The target is the minor allergen Can f 2, from Caniformia: MQLLLLTVGLALICGLQAQEGNHEEPQGGLEELSGRWHSVALASNKSDLIKPWGHFRVFIHSMSAKDGNLHGDILIPQDGQCEKVSLTAFKTATSNKFDLEYWGHNDLYLAEVDPKSYLILYMINQYNDDTSLVAHLMVRDLSRQQDFLPAFESVCEDIGLHKDQIVVLSDDDRCQGSRD

The starting design is a minibinder of 72 residues: QDIRDYDGGYADVAILQQLAQIAVRAEDPEAEAEKAREKVREVLREKGKSEEYIEKALELLEVHLERLREAQ

The two are predicted to dock like this:
């Protein structure tokens, strides 16, 4: 009889701990990321990914959030035009970490977020047994892009990239009409 | 012509990867995979791609579906 009571007590404690594992990632902050964005800069430890015709040389058009997932429309240069492609980065158990399939598997991290001005994200890409790092600075207002480059350089250093590995996107962007 | 080697195939490959990811995460992954196959045919036919190109694209979709299923 006494041994049974101790067993029941342990089961109750385990049941309470299981209830704590049931809360989901909050959605509220992500909805503020919705709307138009503009790509300013890319960085990578593999320059081929972010050079012209690189698979990660793409331009954000817009974002939205739904059910804790991030949806992005990106512009991909193709056949002398830009094609808009919708991507979904799926929430994980870790806040600010998302799963994205894009030329391999990407662990996507929201590194710095100011929903009214700028967003810095980075991805750890795994493709054909290669691991690569890609970072992306996007802004709400292109006229302020210089304001956020120092923050982008700082994030790049923190994740092991160098200033020399940053490419600032220019007015020479073939997707500029579609970005509006 | 191979979708992986075609300069114009870049966005098509991104679409396939996303359709595969959505399908394997769905409540009924087999039903969503069939919808993904139908979507690939529809989109690529509207772009004027040959049936040979579309068949290669469907083969690539199956590769992504299998890889993602095994990663679960």

The binder lays its first helix across the target's strands and neighboring loops. At one end, binder Tyr10 and Ala11 meet target His55, Ile76 and Gln78. In the middle, binder Ile15 and Gln18 rest on target Val85 and Leu87, while binder Gln17 faces target Tyr102 and Trp103. At the other end, binder Gln21, Arg25 and Arg67 address a patch formed by target Phe90, Asp99 and Glu101. All structures and outcomes here are model predictions, and none has been tested experimentally. Each mutant is made from the working design, the best so far, and compared with it.

Following Y6F/R25A/R67K, the binder is predicted to bind much more weakly. In the starting design, binder Tyr6 only grazes target Asp79, but Arg25 and Arg67 form salt bridges with target Asp99 and Glu101. Alanine cannot keep the first bridge, and lysine alters the reach of the second. The mutant has no reliable pose, and the loss cannot be assigned to one substitution.

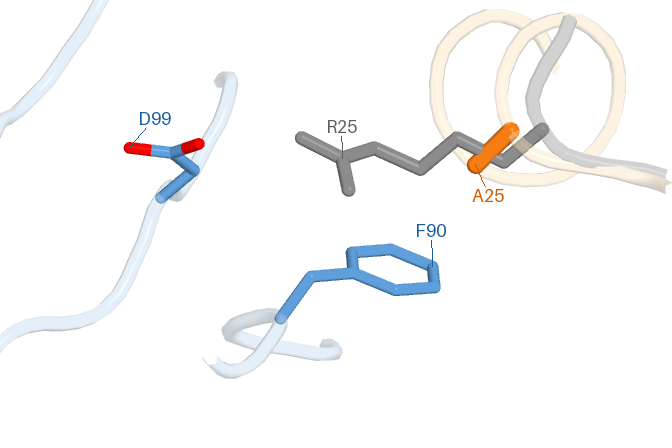
R25A beside target Phe90 and Asp99, with the old side chain in gray, the new one in orange and target residues in blue. Each close-up shows one of several predicted models, with close polar atoms joined by dashes; a bond that most other predictions lack is treated as absent in the text.

Carrying Q21Y, the binder is impaired in predicted binding. Gln21 packs against target Phe90 and Glu101 and hydrogen-bonds to the backbone of target Asp99 and Glu101. Tyrosine adds packing on target Leu100 but drops the bond to Glu101, and binder Arg25 loses its salt bridge. The large ring may disturb more than it contributes.

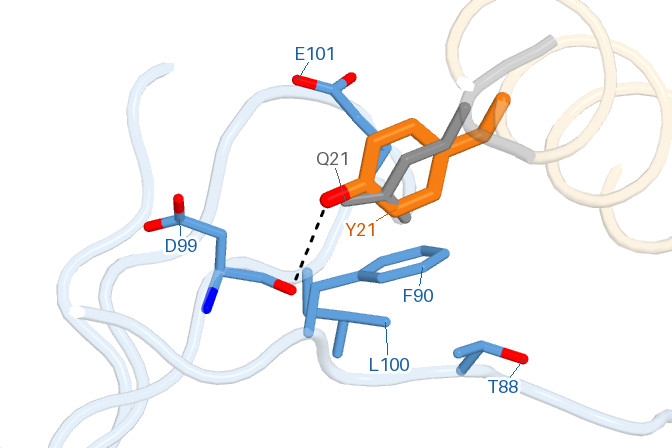
Q21Y with target Thr88, Phe90, Asp99, Leu100 and Glu101.

The A14S/Q21I/R67Y mutation severely compromises predicted affinity. Serine puts a hydroxyl where binder Ala14 lies against target Tyr102, isoleucine lacks the hydrogen-bonding amide of Gln21, and tyrosine removes the charge that pairs with target Glu101. Any of these could matter, and no dependable pose emerges to distinguish them.

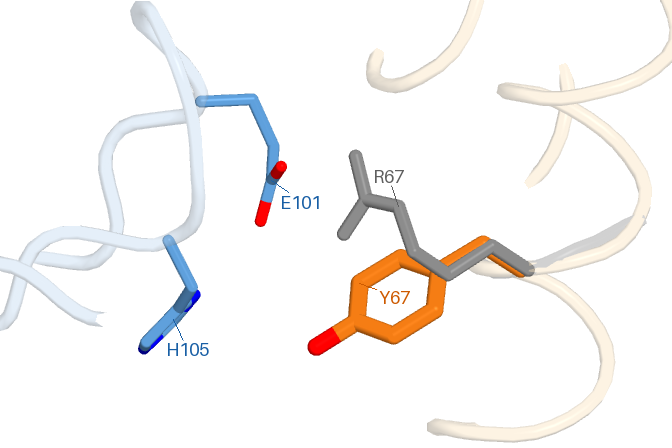
R67Y, laid onto the earlier pose, with target Glu101 and His105.

When Q17E is introduced into the working design, predicted binding improves. Gln17 packs on target Tyr102 and hydrogen-bonds to the backbone of target Trp103. Glutamate keeps both contacts, extends its packing to target Glu101 and Trp103, and adds a backbone bond with target Gly104. A carboxylate can accept hydrogen bonds from successive backbone NH groups, which probably explains its fit despite the acidic neighbor. Q17E is carried forward.

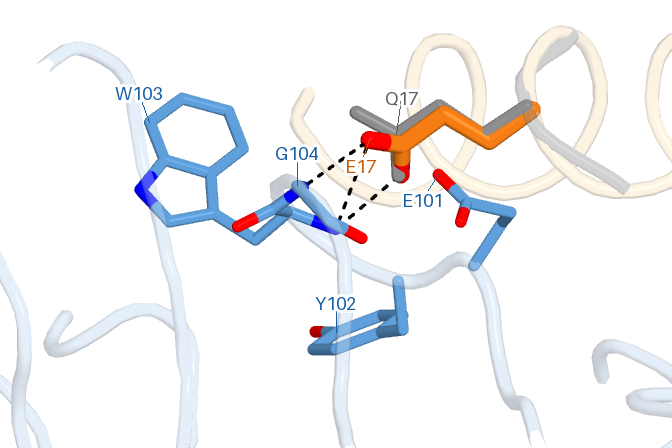
Q17E with target Glu101, Tyr102, Trp103 and Gly104.

Think of Q21H as a predicted upgrade to binding. Histidine gives up both of glutamine's backbone hydrogen bonds, yet packs against target Phe90, Asp99, Leu100 and Glu101. Those bonds are evidently dispensable. Unlike tyrosine, this smaller ring leaves the salt bridge of binder Arg25 intact, suggesting a better fit to the available space. His21 joins the working design.

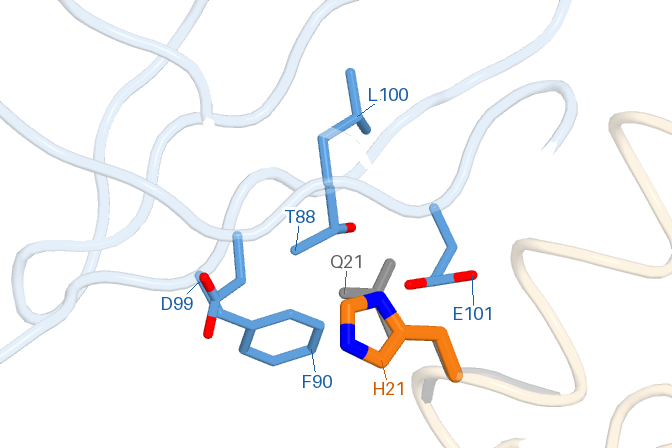
Q21H with target Thr88, Phe90, Asp99, Leu100 and Glu101.

The predicted outcome of A11P/V13T/Q18M is a greatly destabilized complex, with no credible pose. Beforehand, binder Ala11 sits against target Ile76 and Glu83, Val13 touches target Trp103, and Gln18 bonds to the backbone of target Thr88 and Glu101. Proline may distort the helix, threonine makes a nonpolar contact more polar, and methionine cannot replace the amide's bonds. Their separate effects are unresolved.

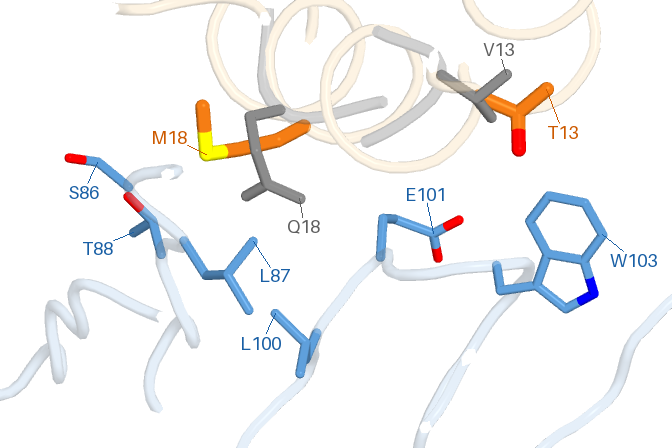
Q18M and V13T, laid onto the earlier pose, with target Ser86, Leu87, Thr88, Leu100, Glu101 and Trp103.

Following R25Y, the modelled binder holds the target far more weakly. Tyrosine still packs on target Phe90, but a neutral hydrogen bond replaces the salt bridge to target Asp99. Farther along the helix, binder Ala11 and Ile15 lose their packing on target Ile76 and Val85. Both the missing charge and the disturbed seating of the helix may contribute.

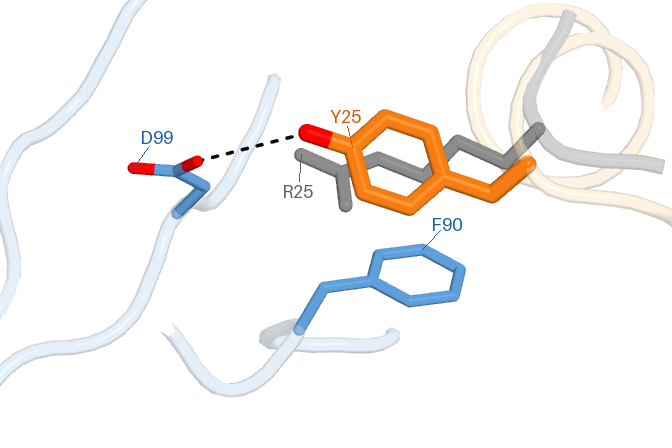
R25Y with target Phe90 and Asp99.

Carrying I15T, the binder is heavily impaired in computed binding. Ile15 makes a hydrophobic contact with target Val85. With the smaller, more polar threonine, the pose shifts: this position meets target Leu10 instead, and binder Ala11 leaves target Ile76. The contact with Val85 appears to help hold the helix in register.

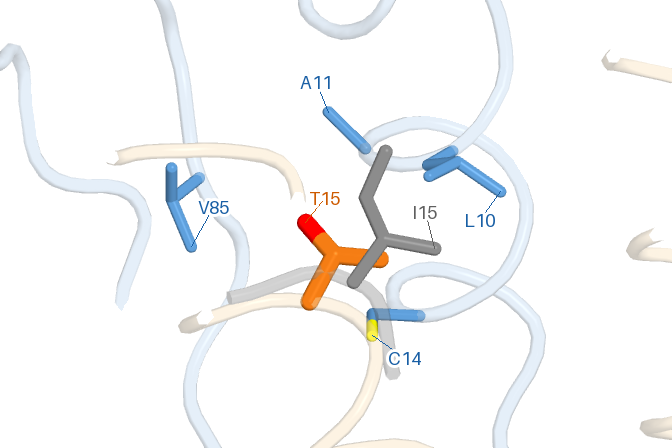
I15T, with the earlier binder laid onto the new pose, beside target Leu10, Ala11, Cys14 and Val85.

The E17L mutation sharply compromises expected affinity, and the model finds no convincing placement for the binder. Leucine offers nonpolar surface, but its side chain cannot make the hydrogen bonds that Glu17 forms with the backbone of target Trp103 and Gly104. Those bonds seem to be central to this position.

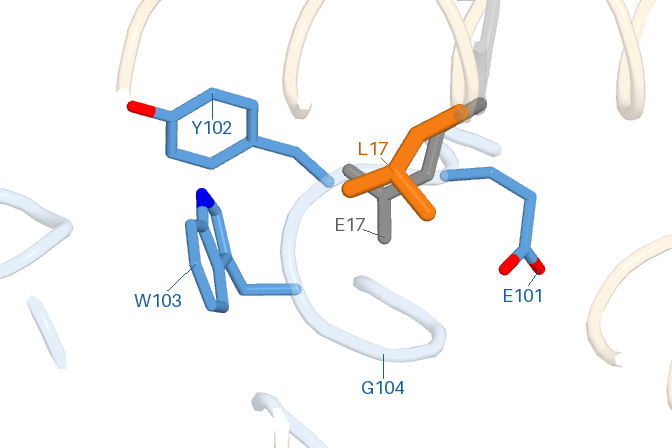
E17L with target Glu101, Tyr102, Trp103 and Gly104.

When E17N is introduced, predicted binding declines steeply. Asparagine retains the backbone bond to target Trp103 but loses the one to Gly104, along with the packing on target Tyr102. Polarity alone is apparently insufficient, since this side chain is both shorter than glutamate and uncharged.

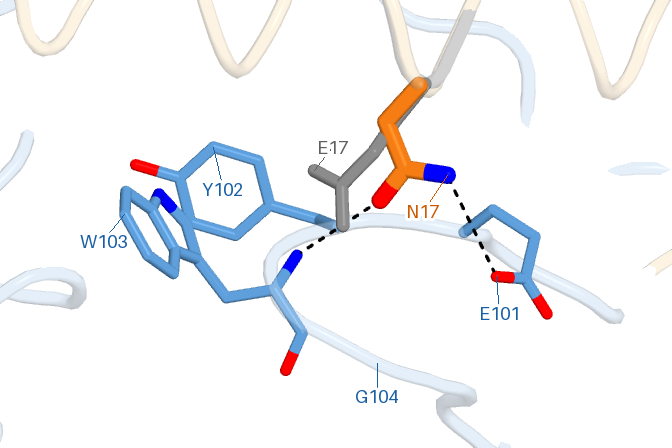
E17N with target Glu101, Tyr102, Trp103 and Gly104.

Think of Y10K/H21K/H64V as an upgrade to computed binding. Like the tyrosine before it, binder Lys10 packs on target His55 and Ile76, but it bonds with target Gly54 and Gln78 instead of Pro77. Binder Lys21 packs on target Phe90 and Glu101 and forms a salt bridge to Asp99, while binder Arg25 and Arg67 lose their bridges. Position 64 has no lasting target contact before or after. The binder's N-terminal loop also gains contacts, with Asp2 on target Tyr127 and Ile3 on target Trp103. The gain belongs to the set, and all three substitutions are carried forward.

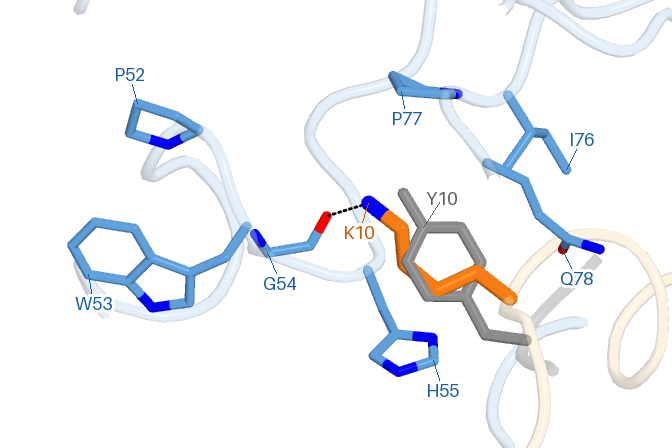
Y10K with target Pro52, Trp53, Gly54, His55, Ile76, Pro77 and Gln78.

The predicted outcome of Q18L is a severely destabilized complex. Gln18 packs on target Leu87 and hydrogen-bonds to the backbone of target Thr88. Leucine might suit the nonpolar neighbor but cannot supply that bond, and no reliable pose remains. The amide probably helps fasten the helix to the strand.

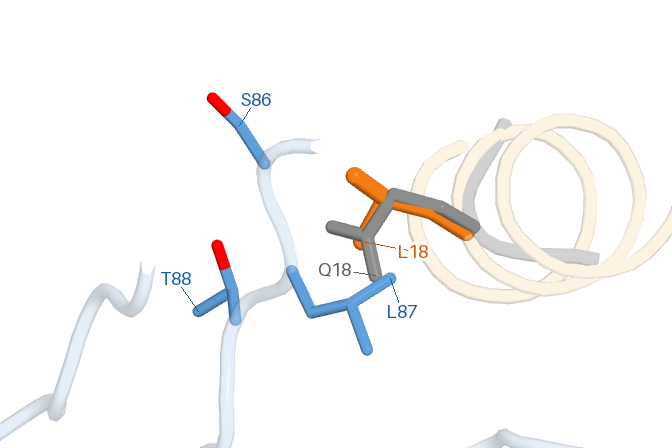
Q18L, laid onto the earlier pose, with target Ser86, Leu87 and Thr88.

Following D2Y, the binder is expected to bind much more weakly. Asp2 both packs against and hydrogen-bonds to target Tyr127, whereas tyrosine finds no stable contact. Binder Ile3 also loses its packing on target Trp103, and binder Arg4 its bonds to target Trp103 and Asn125. The small acidic residue may position the whole loop.

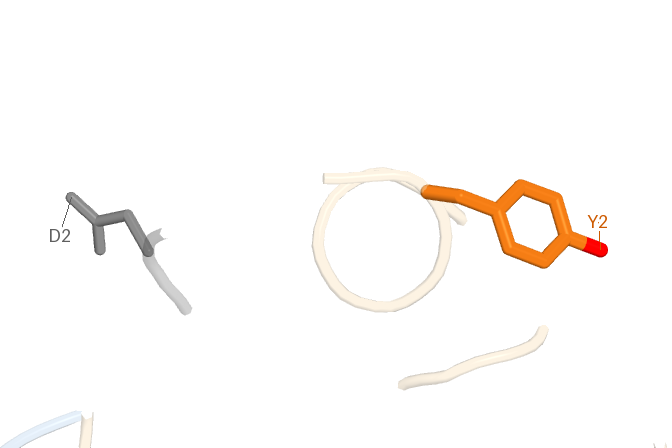
D2Y, with the earlier binder laid onto the new pose and no target residue near enough to draw.

Carrying G9L/I15M/E17Q, the binder is greatly impaired in modelled binding and lacks a trustworthy pose. Leucine adds bulk where binder Gly9 just brushes target Gln78, methionine reshapes the contact with target Val85, and glutamine removes the carboxylate at position 17. That last change reverses an earlier predicted gain, but its share of this loss is unknown.

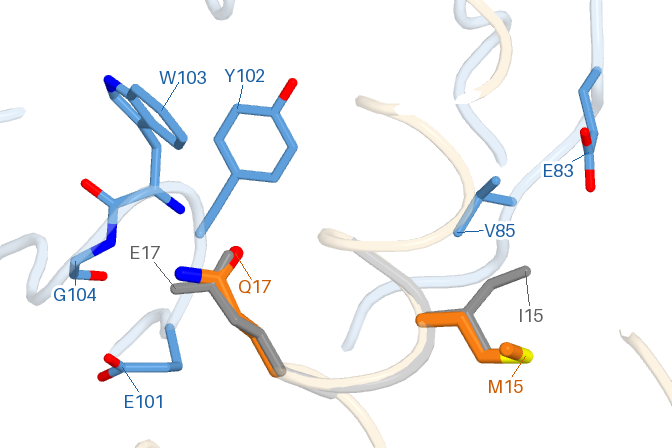
E17Q and I15M, laid onto the earlier pose, with target Glu83, Val85, Glu101, Tyr102, Trp103 and Gly104.

The K21Q mutation compromises predicted affinity. Glutamine regains its backbone bonds to target Asp99 and Glu101, and binder Arg25 takes over the salt bridge that Lys21 made with Asp99. However, binder Asp2 and Ile3 lose their contacts with target Tyr127 and Trp103. Lysine is thus favored over glutamine here, perhaps because its charge suits the acidic patch, though the local contacts do not explain the changes in the distant loop.

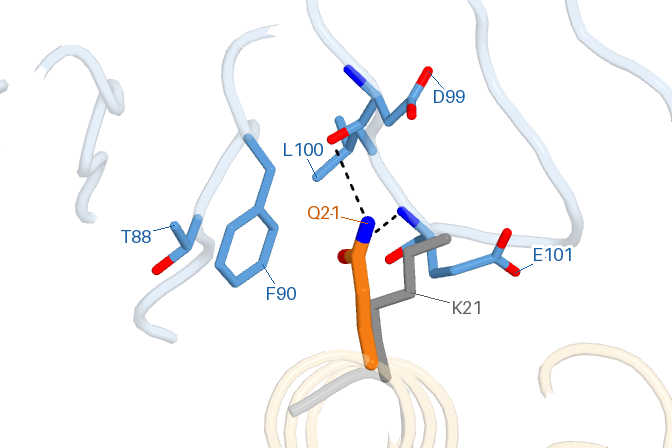
K21Q with target Thr88, Phe90, Asp99, Leu100 and Glu101.

When E17M is introduced, computed binding declines markedly. Methionine packs on target Tyr102 and Trp103 and removes the like-charge pairing with target Glu101, but it forfeits both backbone hydrogen bonds. Binder Arg4 also loses its hold on target Trp103. As with leucine, nonpolar surface seems a poor exchange for those bonds.

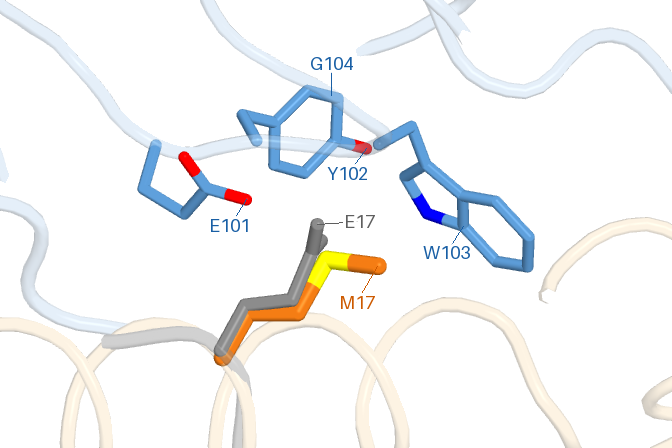
E17M with target Glu101, Tyr102, Trp103 and Gly104.

The best design overall carries Y10K/Q17E/Q21K/H64V relative to the start. It has a confidently modelled interface and is predicted to bind far better than the starting design.

Its sequence is: QDIRDYDGGKADVAILEQLAKIAVRAEDPEAEAEKAREKVREVLREKGKSEEYIEKALELLEVVLERLREAQ

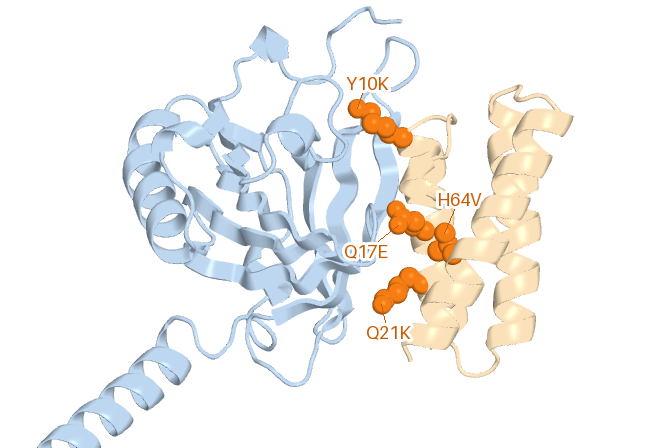
The final complex, with the target in pale blue, the binder in pale orange and the side chains that differ from the start as orange spheres.

For this target, the predictions favor a helix that combines packing with well-placed polar groups. Binder position 17 is best served by glutamate, which bonds to the backbone of both target Trp103 and Gly104. Position 18 favors glutamine against the backbone of target Thr88, and position 15 favors hydrophobic isoleucine on target Val85. Near target Phe90 and Asp99, the models prefer lysine or histidine to glutamine at binder position 21, with arginine at 25. In the binder's N-terminal loop, they favor Asp2 against target Tyr127, with Ile3 and Arg4 on target Trp103. Binder Lys10 and Val64 are compatible with this arrangement, though neither was tested alone.

The predictions disfavor nonpolar or shorter side chains at binder position 17, leucine at 18, threonine at 15, and tyrosine at 2, 21 or 25. Even beside the target's aromatic residues, a polar group of suitable reach tends to fare better in these models than added hydrophobic bulk.